# Minibinder substitutions at a loop-rich site on ribosomal protein eL18

An exposed leucine lies among the lysine-rich loops of eL18, a large ribosomal subunit protein from a Micrarchaeota archaeon. A 74-residue helical minibinder is modelled against this surface. Everything said here about binding derives from computed structures and outcomes, with nothing measured.

Target sequence: MKKSKFRGPENAELKALVAMLEKTARKSHSGVWATVAEFLQKPARVKKNKAVNLYKLEKIAKDGDTIVVPSVLLGVGELKKKITVAAFKASKSAREKLGKNLISVREMAEKNPEGKKVRIILG

Starting binder sequence: MEEEIEEVARLLDRLFYEGSFEEIERALYERFGNELSEEIDAVLYYYVTPEEADFAELRALARRLVEGARRARQ

Modelled complex:
């Protein structure tokens, strides 16, 4: 049972985020935040192979896109396009390369509760 | 060099069993430094994907780390 040792405060924070996203989705009738909340609740086994590197975003994104990565964002590759990204988790490299263009999922949902023009990207 | 690669591969195996994403990232940056961020992200990619560890793949990741660290010292 690899990775079964992950417990504690991060689980509480995940549960709080899911609750916030579910509330936001109900109040604002948002399919995007409902989908993100549903993904975050899946068992780790179901979430396999969903990490996203910067080179994938560079390949598929367009300037001005708003993207949520409900899985893990990693920093391999370059990202020259001007986009806003929210990620559930991001590696140090991804955070450094994106800088201010990376925000939290909570912040994105608070600023855009209807989820308009938000693209969900998974690996 | 092969002895160091095996030692690092065993470290990765232990970290994957015991560590969280953040703990693994911290341990690798402490050992290998900021100059190896791409190699570290390759390890993290493997950590968050397939359910079962393959030691041959852990050894390949370890080789990338060890070889990268030696180049960075020049």
């Amino acid at each position: 049972m690899k990775k079964s040792k992950f417990r504690g405060p991060e689980n509480a924070e995940l549960k709080a985020l899911v609750a916030m996203l579910e509330k936001t989705a109900r109040k604002s009738h948002s399919g995007v935040w409902a989908t993100v909340a549903e993904f975050l609740q899946k068992p780790a086994r179901v979430k396999k192979n969903k990490a996203v590197n910067l080179y994938k975003l560079e390949k598929i994104a367009k300037d001005g896109d708003t993207i949520v990565v409900p899985s893990v964002l990693l920093g391999v590759g370059e990202l020259k396009k001007k986009i806003t990204v929210a990620a559930f988790k991001a590696s140090k490299s991804a955070r450094e390369k994106l800088g201010k263009n990376l925000i939290s999922v909570r912040e994105m949902a608070e600023k855009n509760p209807e989820g308009k023009k938000v693209r969900i990207i998974l690996g | 060099m092969e002895e160091e690669i095996e030692e690092v591969a065993r470290l990765l195996d232990r970290l994957f069993y015991e560590g969280s994403f953040e703990e693994i990232e911290r341990a690798l940056y402490e050992r290998f430094g900021n100059e190896l961020s791409e190699e570290i992200d390759a390890v993290l990619y493997y950590y968050v994907t397939p359910e079962e560890a393959d030691f041959a793949e852990l050894r390949a990741l370890a080789r990338r780390l060890v070889e990268g660290a030696r180049r960075a010292r020049q």

In the starting model, binder residues F21, D41 and Y45 surround that leucine, target L74. Binder E25, Y29 and N34 gather at target K92, while binder E22 forms a salt bridge with target K89. Each candidate carries substitutions in the binder and is compared with the parent, the best design up to that point.

## The binder loops

Candidate 1 combines S20G and E52D in two binder loops. S20 has no stable contact with the target, and E52 only grazes target K2. The pair is predicted to diminish binding, and the candidate cannot be placed reliably. Glycine may loosen its loop and aspartate shortens the reach of the acid, but the two effects cannot be separated.

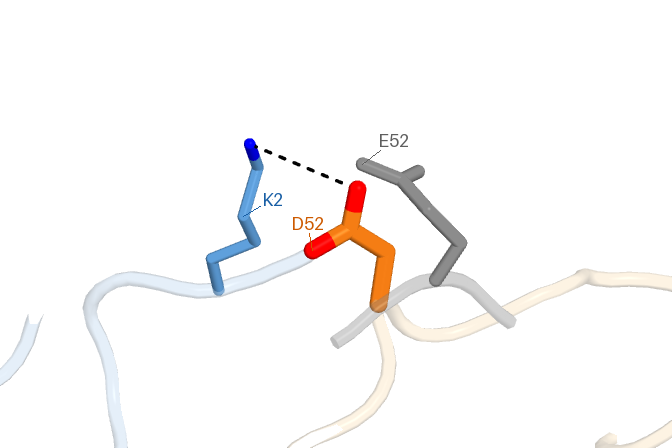
E52D near target K2, with the old side chain in gray, the new one in orange and target residues in blue. Dashes in these pictures mark polar contacts in a single prediction; only those that persist from model to model count as bonds in the text.

Candidate 2 introduces G19A, at a position without steady contact, and T49E, where the threonine brushes target K48 and N49. This combination is predicted to boost binding and becomes the parent. Binder A19 still has no steady partner, and E49 lightly touches target K47. The pose shifts, giving binder E25 a salt bridge with target R95 and bringing binder Y45 against target N49. Alanine may stiffen its loop, and glutamate may suit the basic surroundings; either could be responsible.

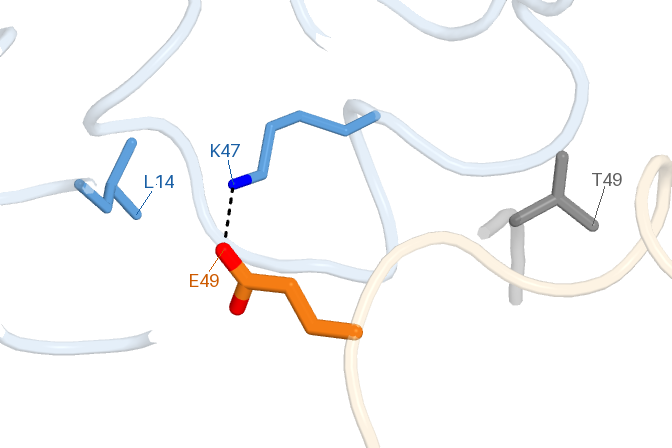
T49E with target L14 and K47, the old binder superimposed on the new pose.

## The surface around target V72, L74 and K89

Candidate 3 carries E22Q and E23L in helix 2. Binder E22 pairs with target K89 but also lies near the like charge of target E10, whereas E23 has no persistent contact. The substitutions are predicted to diminish binding greatly, leaving no dependable pose. Losing the salt bridge, along with negative charge near a basic target, plausibly outweighs any relief from repulsion.

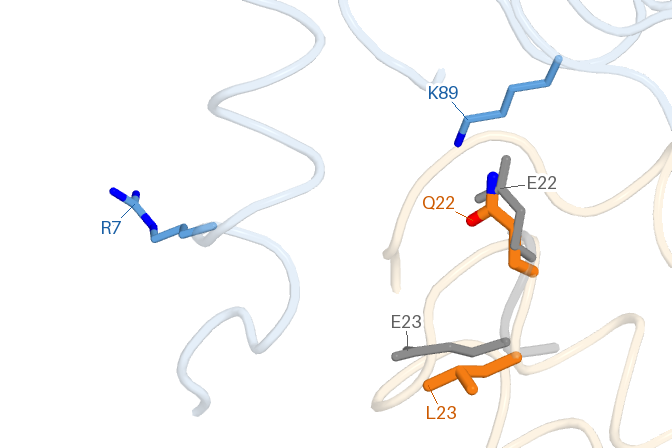
E22Q and E23L with target R7 and K89.

In candidate 4, E18D accompanies F21M. Binder E18 has no steady partner, while the F21 ring rests against target V72, K89, A90 and S91. Binding is predicted to diminish sharply, and the placement becomes uncertain. Flexible methionine may be a poor replacement for a flat, rigid ring, although E18D could contribute.

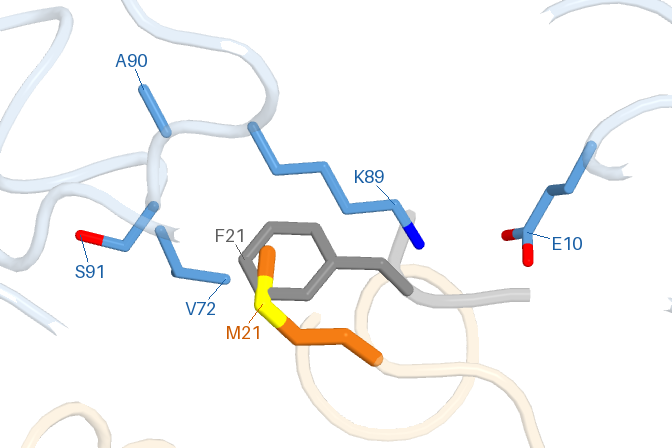
F21M with target E10, V72, K89, A90 and S91.

Candidate 5 pairs D13Y in helix 1 with Y46E in helix 3. Binder D13 makes no lasting contact, and Y46 only skims target K48. The pair is predicted to diminish binding severely, with no reliable arrangement of the complex. Such sparse contacts do not explain the result.

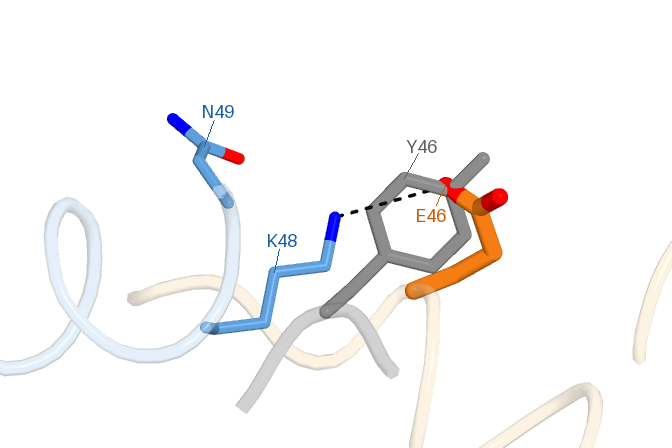
Y46E with target K48 and N49.

Candidate 6 has F21S alone, removing the ring that covers target V72 and the K89–S91 stretch. It is predicted to diminish binding greatly, and no well-defined pose emerges. Here the loss can be assigned to position 21. Small, polar serine presumably leaves uncovered the surface that phenylalanine buries.

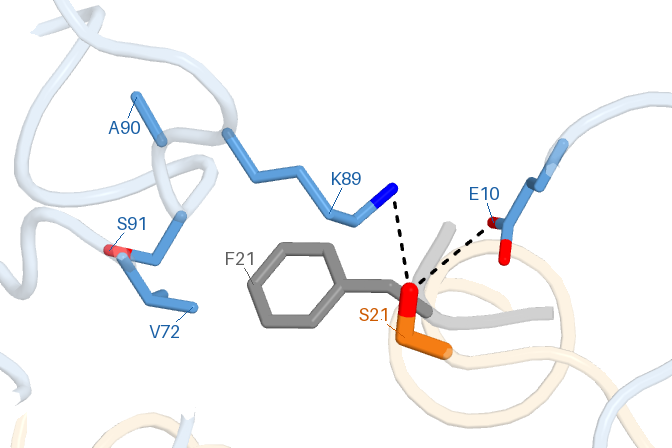
F21S with target E10, V72, K89, A90 and S91.

Candidate 7 shortens the binder side chains at both of its positions, through E22D and L44V. E22 bridges to target K89 near target E10, and L44 lies at the fringe of target L74 and S91. A large drop in binding is predicted, and the binder has no dependable placement. Aspartate keeps the charge but may fall short of the lysine, while branched valine is less favorable in a helix than leucine.

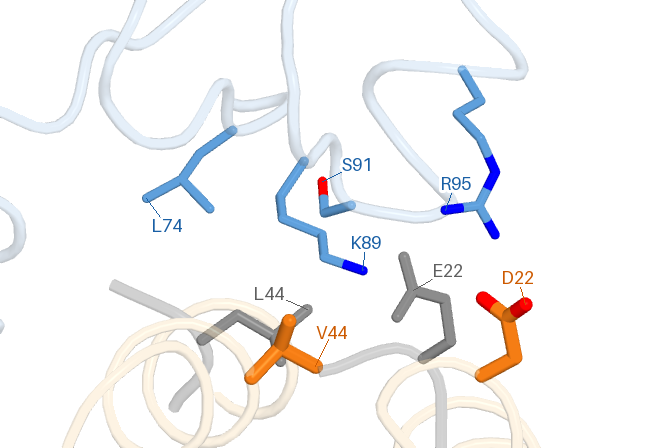
E22D and L44V with target L74, K89, S91 and R95.

Candidate 8 installs tyrosines through S20Y and L44Y. Binder S20 now grazes target E10, and L44 has its light contact with target L74 and S91. These changes are predicted to diminish binding steeply and leave the pose unresolved. Together with candidate 7, this suggests that position 44 may need the size and shape of leucine, though neither candidate isolates it.

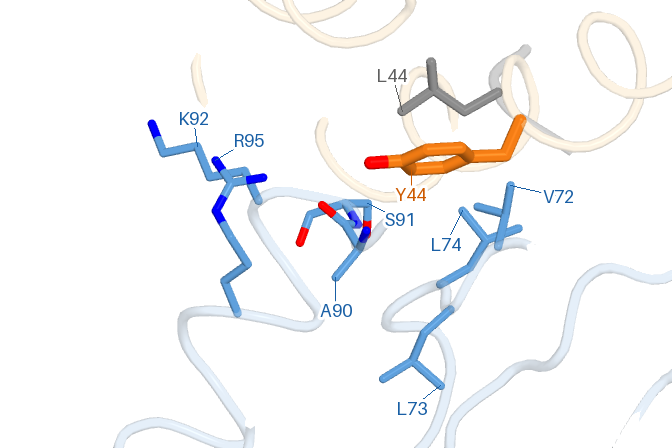
L44Y with target V72, L73, L74, A90, S91, K92 and R95, the variant superimposed on the earlier pose.

Candidate 9 combines F21E with D41Y. Binder F21 covers target V72 and K89–S91. D41 lies against target L74 and hydrogen-bonds to the target's G75 backbone, S91 and S93. The predicted effect is to diminish binding greatly, with no trustworthy pose. A charge is probably ill suited to the ring's position, and bulky tyrosine is unlikely to reproduce the compact hydrogen bonding of aspartate.

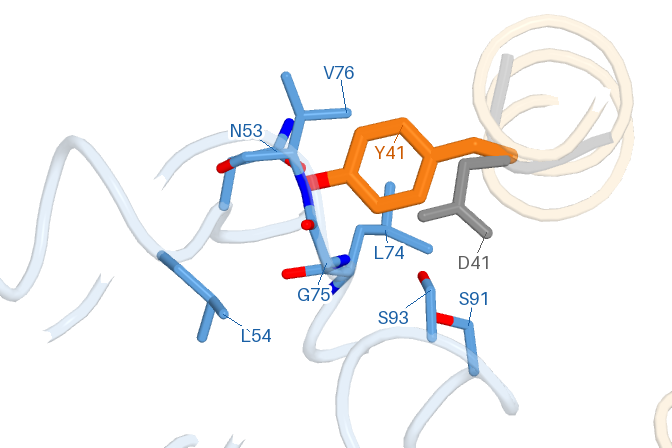
D41Y with target N53, L54, L74, G75, V76, S91 and S93, the variant superimposed on the earlier pose.

## The interface rim and the target's N-terminal segment

Candidate 10 reverses a charge with E23K, at a binder position lacking steady contact. The reversal is predicted to diminish binding. The lysine also finds no stable partner, but the pose moves and binder V48 meets target A44. Since candidate 3 also loses this acid, E23 may contribute a longer-range attraction to the basic target.

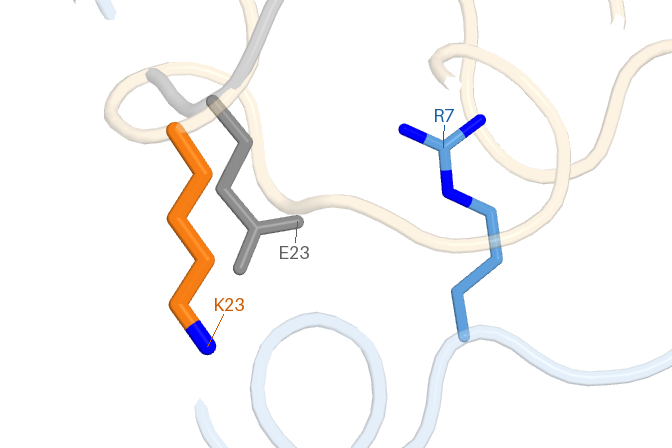
E23K with target R7.

Candidate 11 carries A19K and Y45F. Binder A19 has no regular contact, and Y45 lies against target N49, A51 and L74. This candidate is predicted to diminish binding as well. F45 retains those neighbors, K19 engages nothing steadily, and binder Y17 gains contact with target K5. The contacts offer no clear explanation, although the added positive charge or the missing hydroxyl could matter.

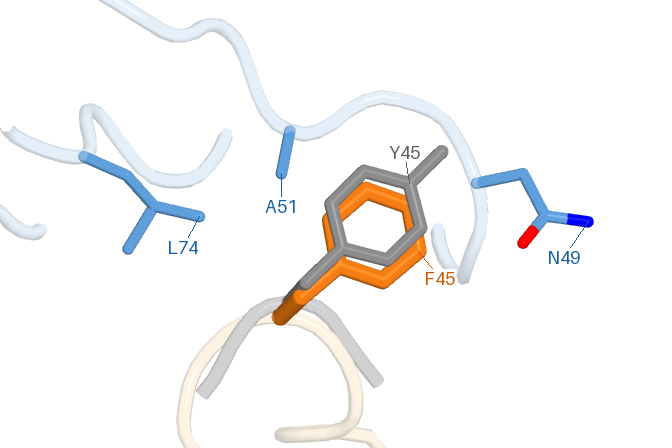
Y45F with target N49, A51 and L74.

Candidate 12 joins S20H to E25F. Binder S20 touches target E10 lightly. E25 lies along target S91 and K92, hydrogen-bonds to the K92 backbone and forms a salt bridge with target R95. The pair is predicted to diminish binding drastically, and no convincing pose is obtained. Phenylalanine can make neither polar interaction, which is a likely cause, though histidine's contribution is unknown.

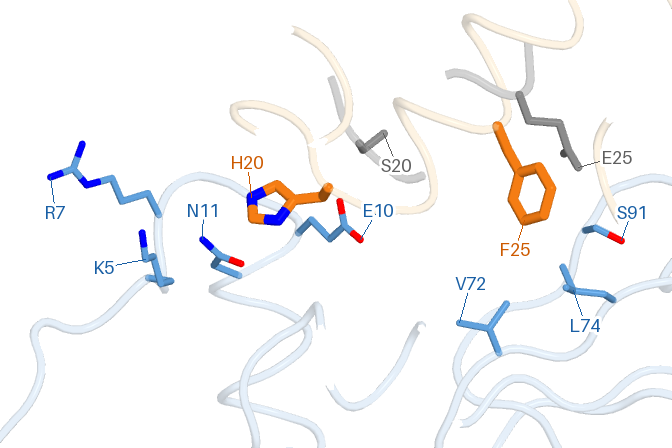
E25F and S20H with target K5, R7, E10, N11, V72, L74 and S91.

In candidate 13, Y17F and Y29M replace binder tyrosines. Y17 brushes target K3, S4 and K5, while Y29 rests on target K92. Binding is predicted to diminish greatly, and the binder's position is uncertain. An aromatic face may support the long lysine side chain better than methionine does, but loss of the Y17 hydroxyl could also count.

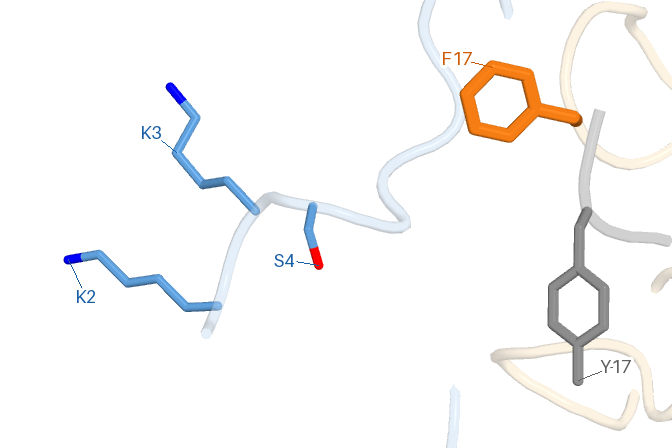
Y17F with target K2, K3 and S4.

Candidate 14 combines Y17K, at the same light contact with target K3–K5, with F21L, on the patch formed by target V72 and K89–S91. It is predicted to diminish binding heavily and yields no reliable pose. Leucine is hydrophobic but may lack the necessary shape, and the new lysine could be repelled by the target's own.

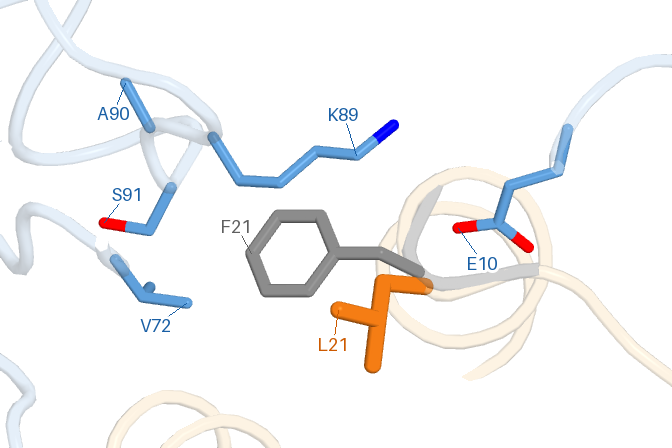
F21L with target E10, V72, K89, A90 and S91, the variant superimposed on the earlier pose.

## Binder positions outside the contact surface

Candidate 15 introduces D54E in a loop and F55Y in helix 4, where neither original residue steadily contacts the target. The pair is predicted to boost binding and is carried forward in the new parent. Both replacements remain without stable contacts. Elsewhere, binder Y47 comes to rest against target R7 and V72, while binder Y45 leaves target N49. The benefit is presumably indirect, perhaps through the positioning of helix 3, and cannot be assigned to one substitution.

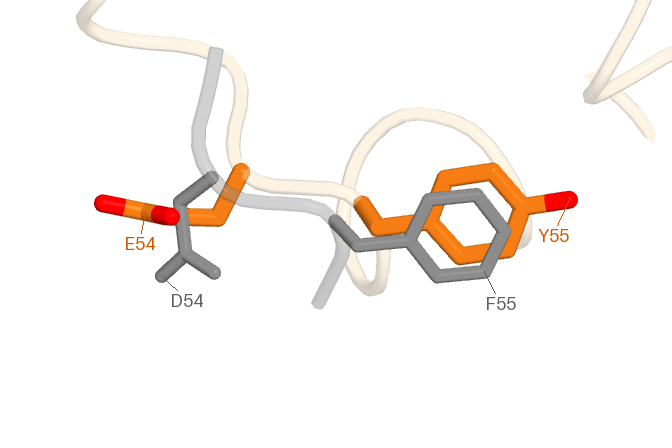
D54E and F55Y, with no target residue near enough to be drawn.

Candidate 16 makes the single substitution E35D in a binder loop, again without steady target contact. It is predicted to boost binding and becomes the parent. D35 gains no partner, and binder Y47 loses its contacts with target R7 and V72, so the contacts do not account for the gain. One possibility is that aspartate favors a useful conformation of the loop containing binder N34.

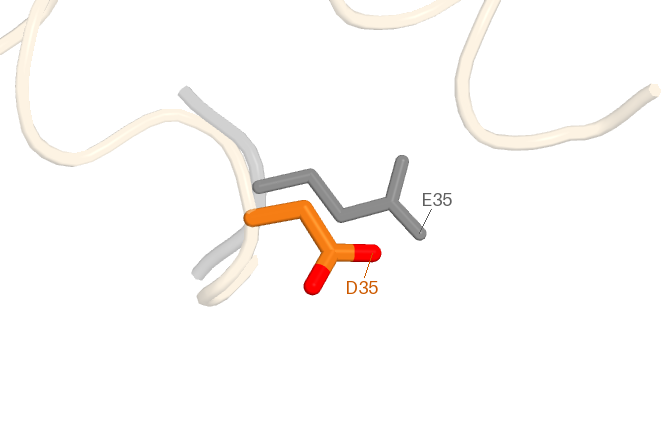
E35D, with no target residue within drawing range.

## The target's K89–K92 stretch

Candidate 17 carries F21Y and E22M. In this parent, binder F21 covers target V72 and K89–S91, and its backbone hydrogen-bonds to target E10. Binder E22, still close to E10, lies against target K89 and pairs with its charge. The substitutions are predicted to diminish binding greatly, leaving the pose undetermined. Methionine cannot keep the salt bridge, and the patch may have no room for a hydroxyl on the ring.

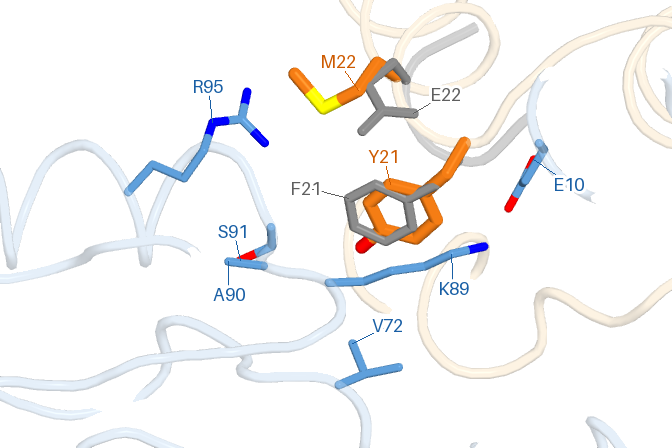
F21Y and E22M with target E10, V72, K89, A90, S91 and R95.

Candidate 18 has only N34R, replacing a binder loop residue that hydrogen-bonds to target K92. The change is predicted to diminish binding sharply, and the complex has no reliable pose. Arginine probably forfeits the hydrogen bond while bringing a long, positive side chain up to the lysine.

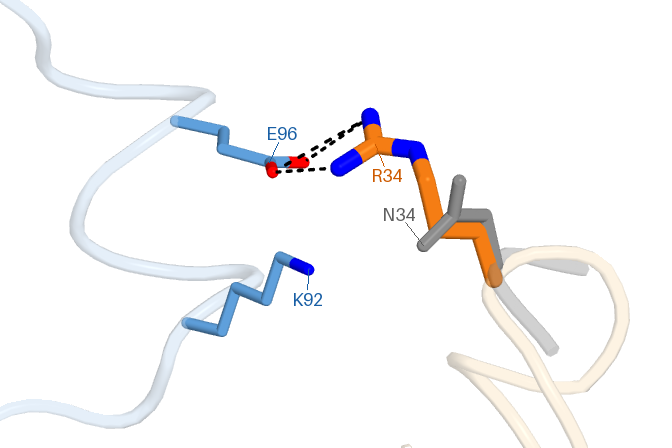
N34R with target K92 and E96.

## The complete interface

The best design is candidate 16, which carries G19A, E35D, T49E, D54E and F55Y. Its interface is modelled with confidence, and it is predicted to bind far better than the starting design.

Final binder sequence: MEEEIEEVARLLDRLFYEASFEEIERALYERFGNDLSEEIDAVLYYYVEPEEAEYAELRALARRLVEGARRARQ

The starting contacts around target L74, K89 and K92 persist. At the edges, binder F16 and Y17 meet target K5 and K3, respectively, and binder Y47 lies against target K5 and hydrogen-bonds to target E10. Binder V48 touches target V72. Binder E49 and E51 form salt bridges with target R45, and binder E52 forms one with target K50.

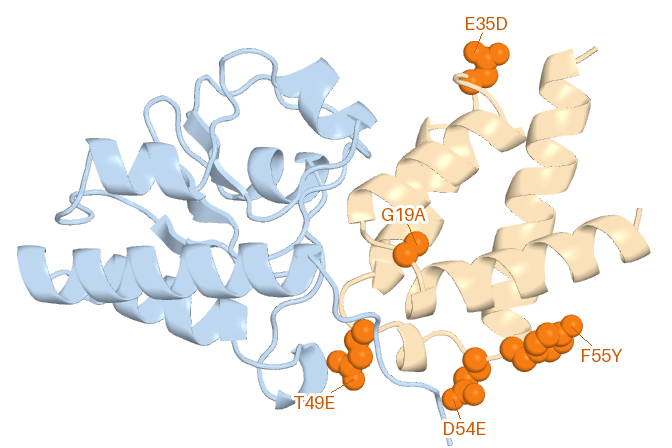
The final complex, with the target in pale blue, the binder in pale orange and side chains that differ from the start as orange spheres.

## What the site asks of a binder

The predictions favor phenylalanine at binder position 21, over target V72 and K89–S91, and a hydrogen-bonding asparagine at position 34, beside target K92. Single substitutions support both. Paired substitutions suggest, less directly, keeping glutamate at binder positions 22 and 25 for target K89 and R95, and a compact aspartate at 41 for target G75 and S91. They likewise favor tyrosine at binder positions 29 and 45, against target K92 and L74, and leucine at 44.

Around this center, the predictions favor acids facing target R45 and K50, and an acid over lysine at binder position 23. They argue against adding positive charge, replacing the F21 ring, or exchanging polar contact residues for hydrophobic ones. The predicted gains come from positions with little or no initial target contact, making the periphery the more promising place for changes, although several substitutions there are also predicted to diminish binding.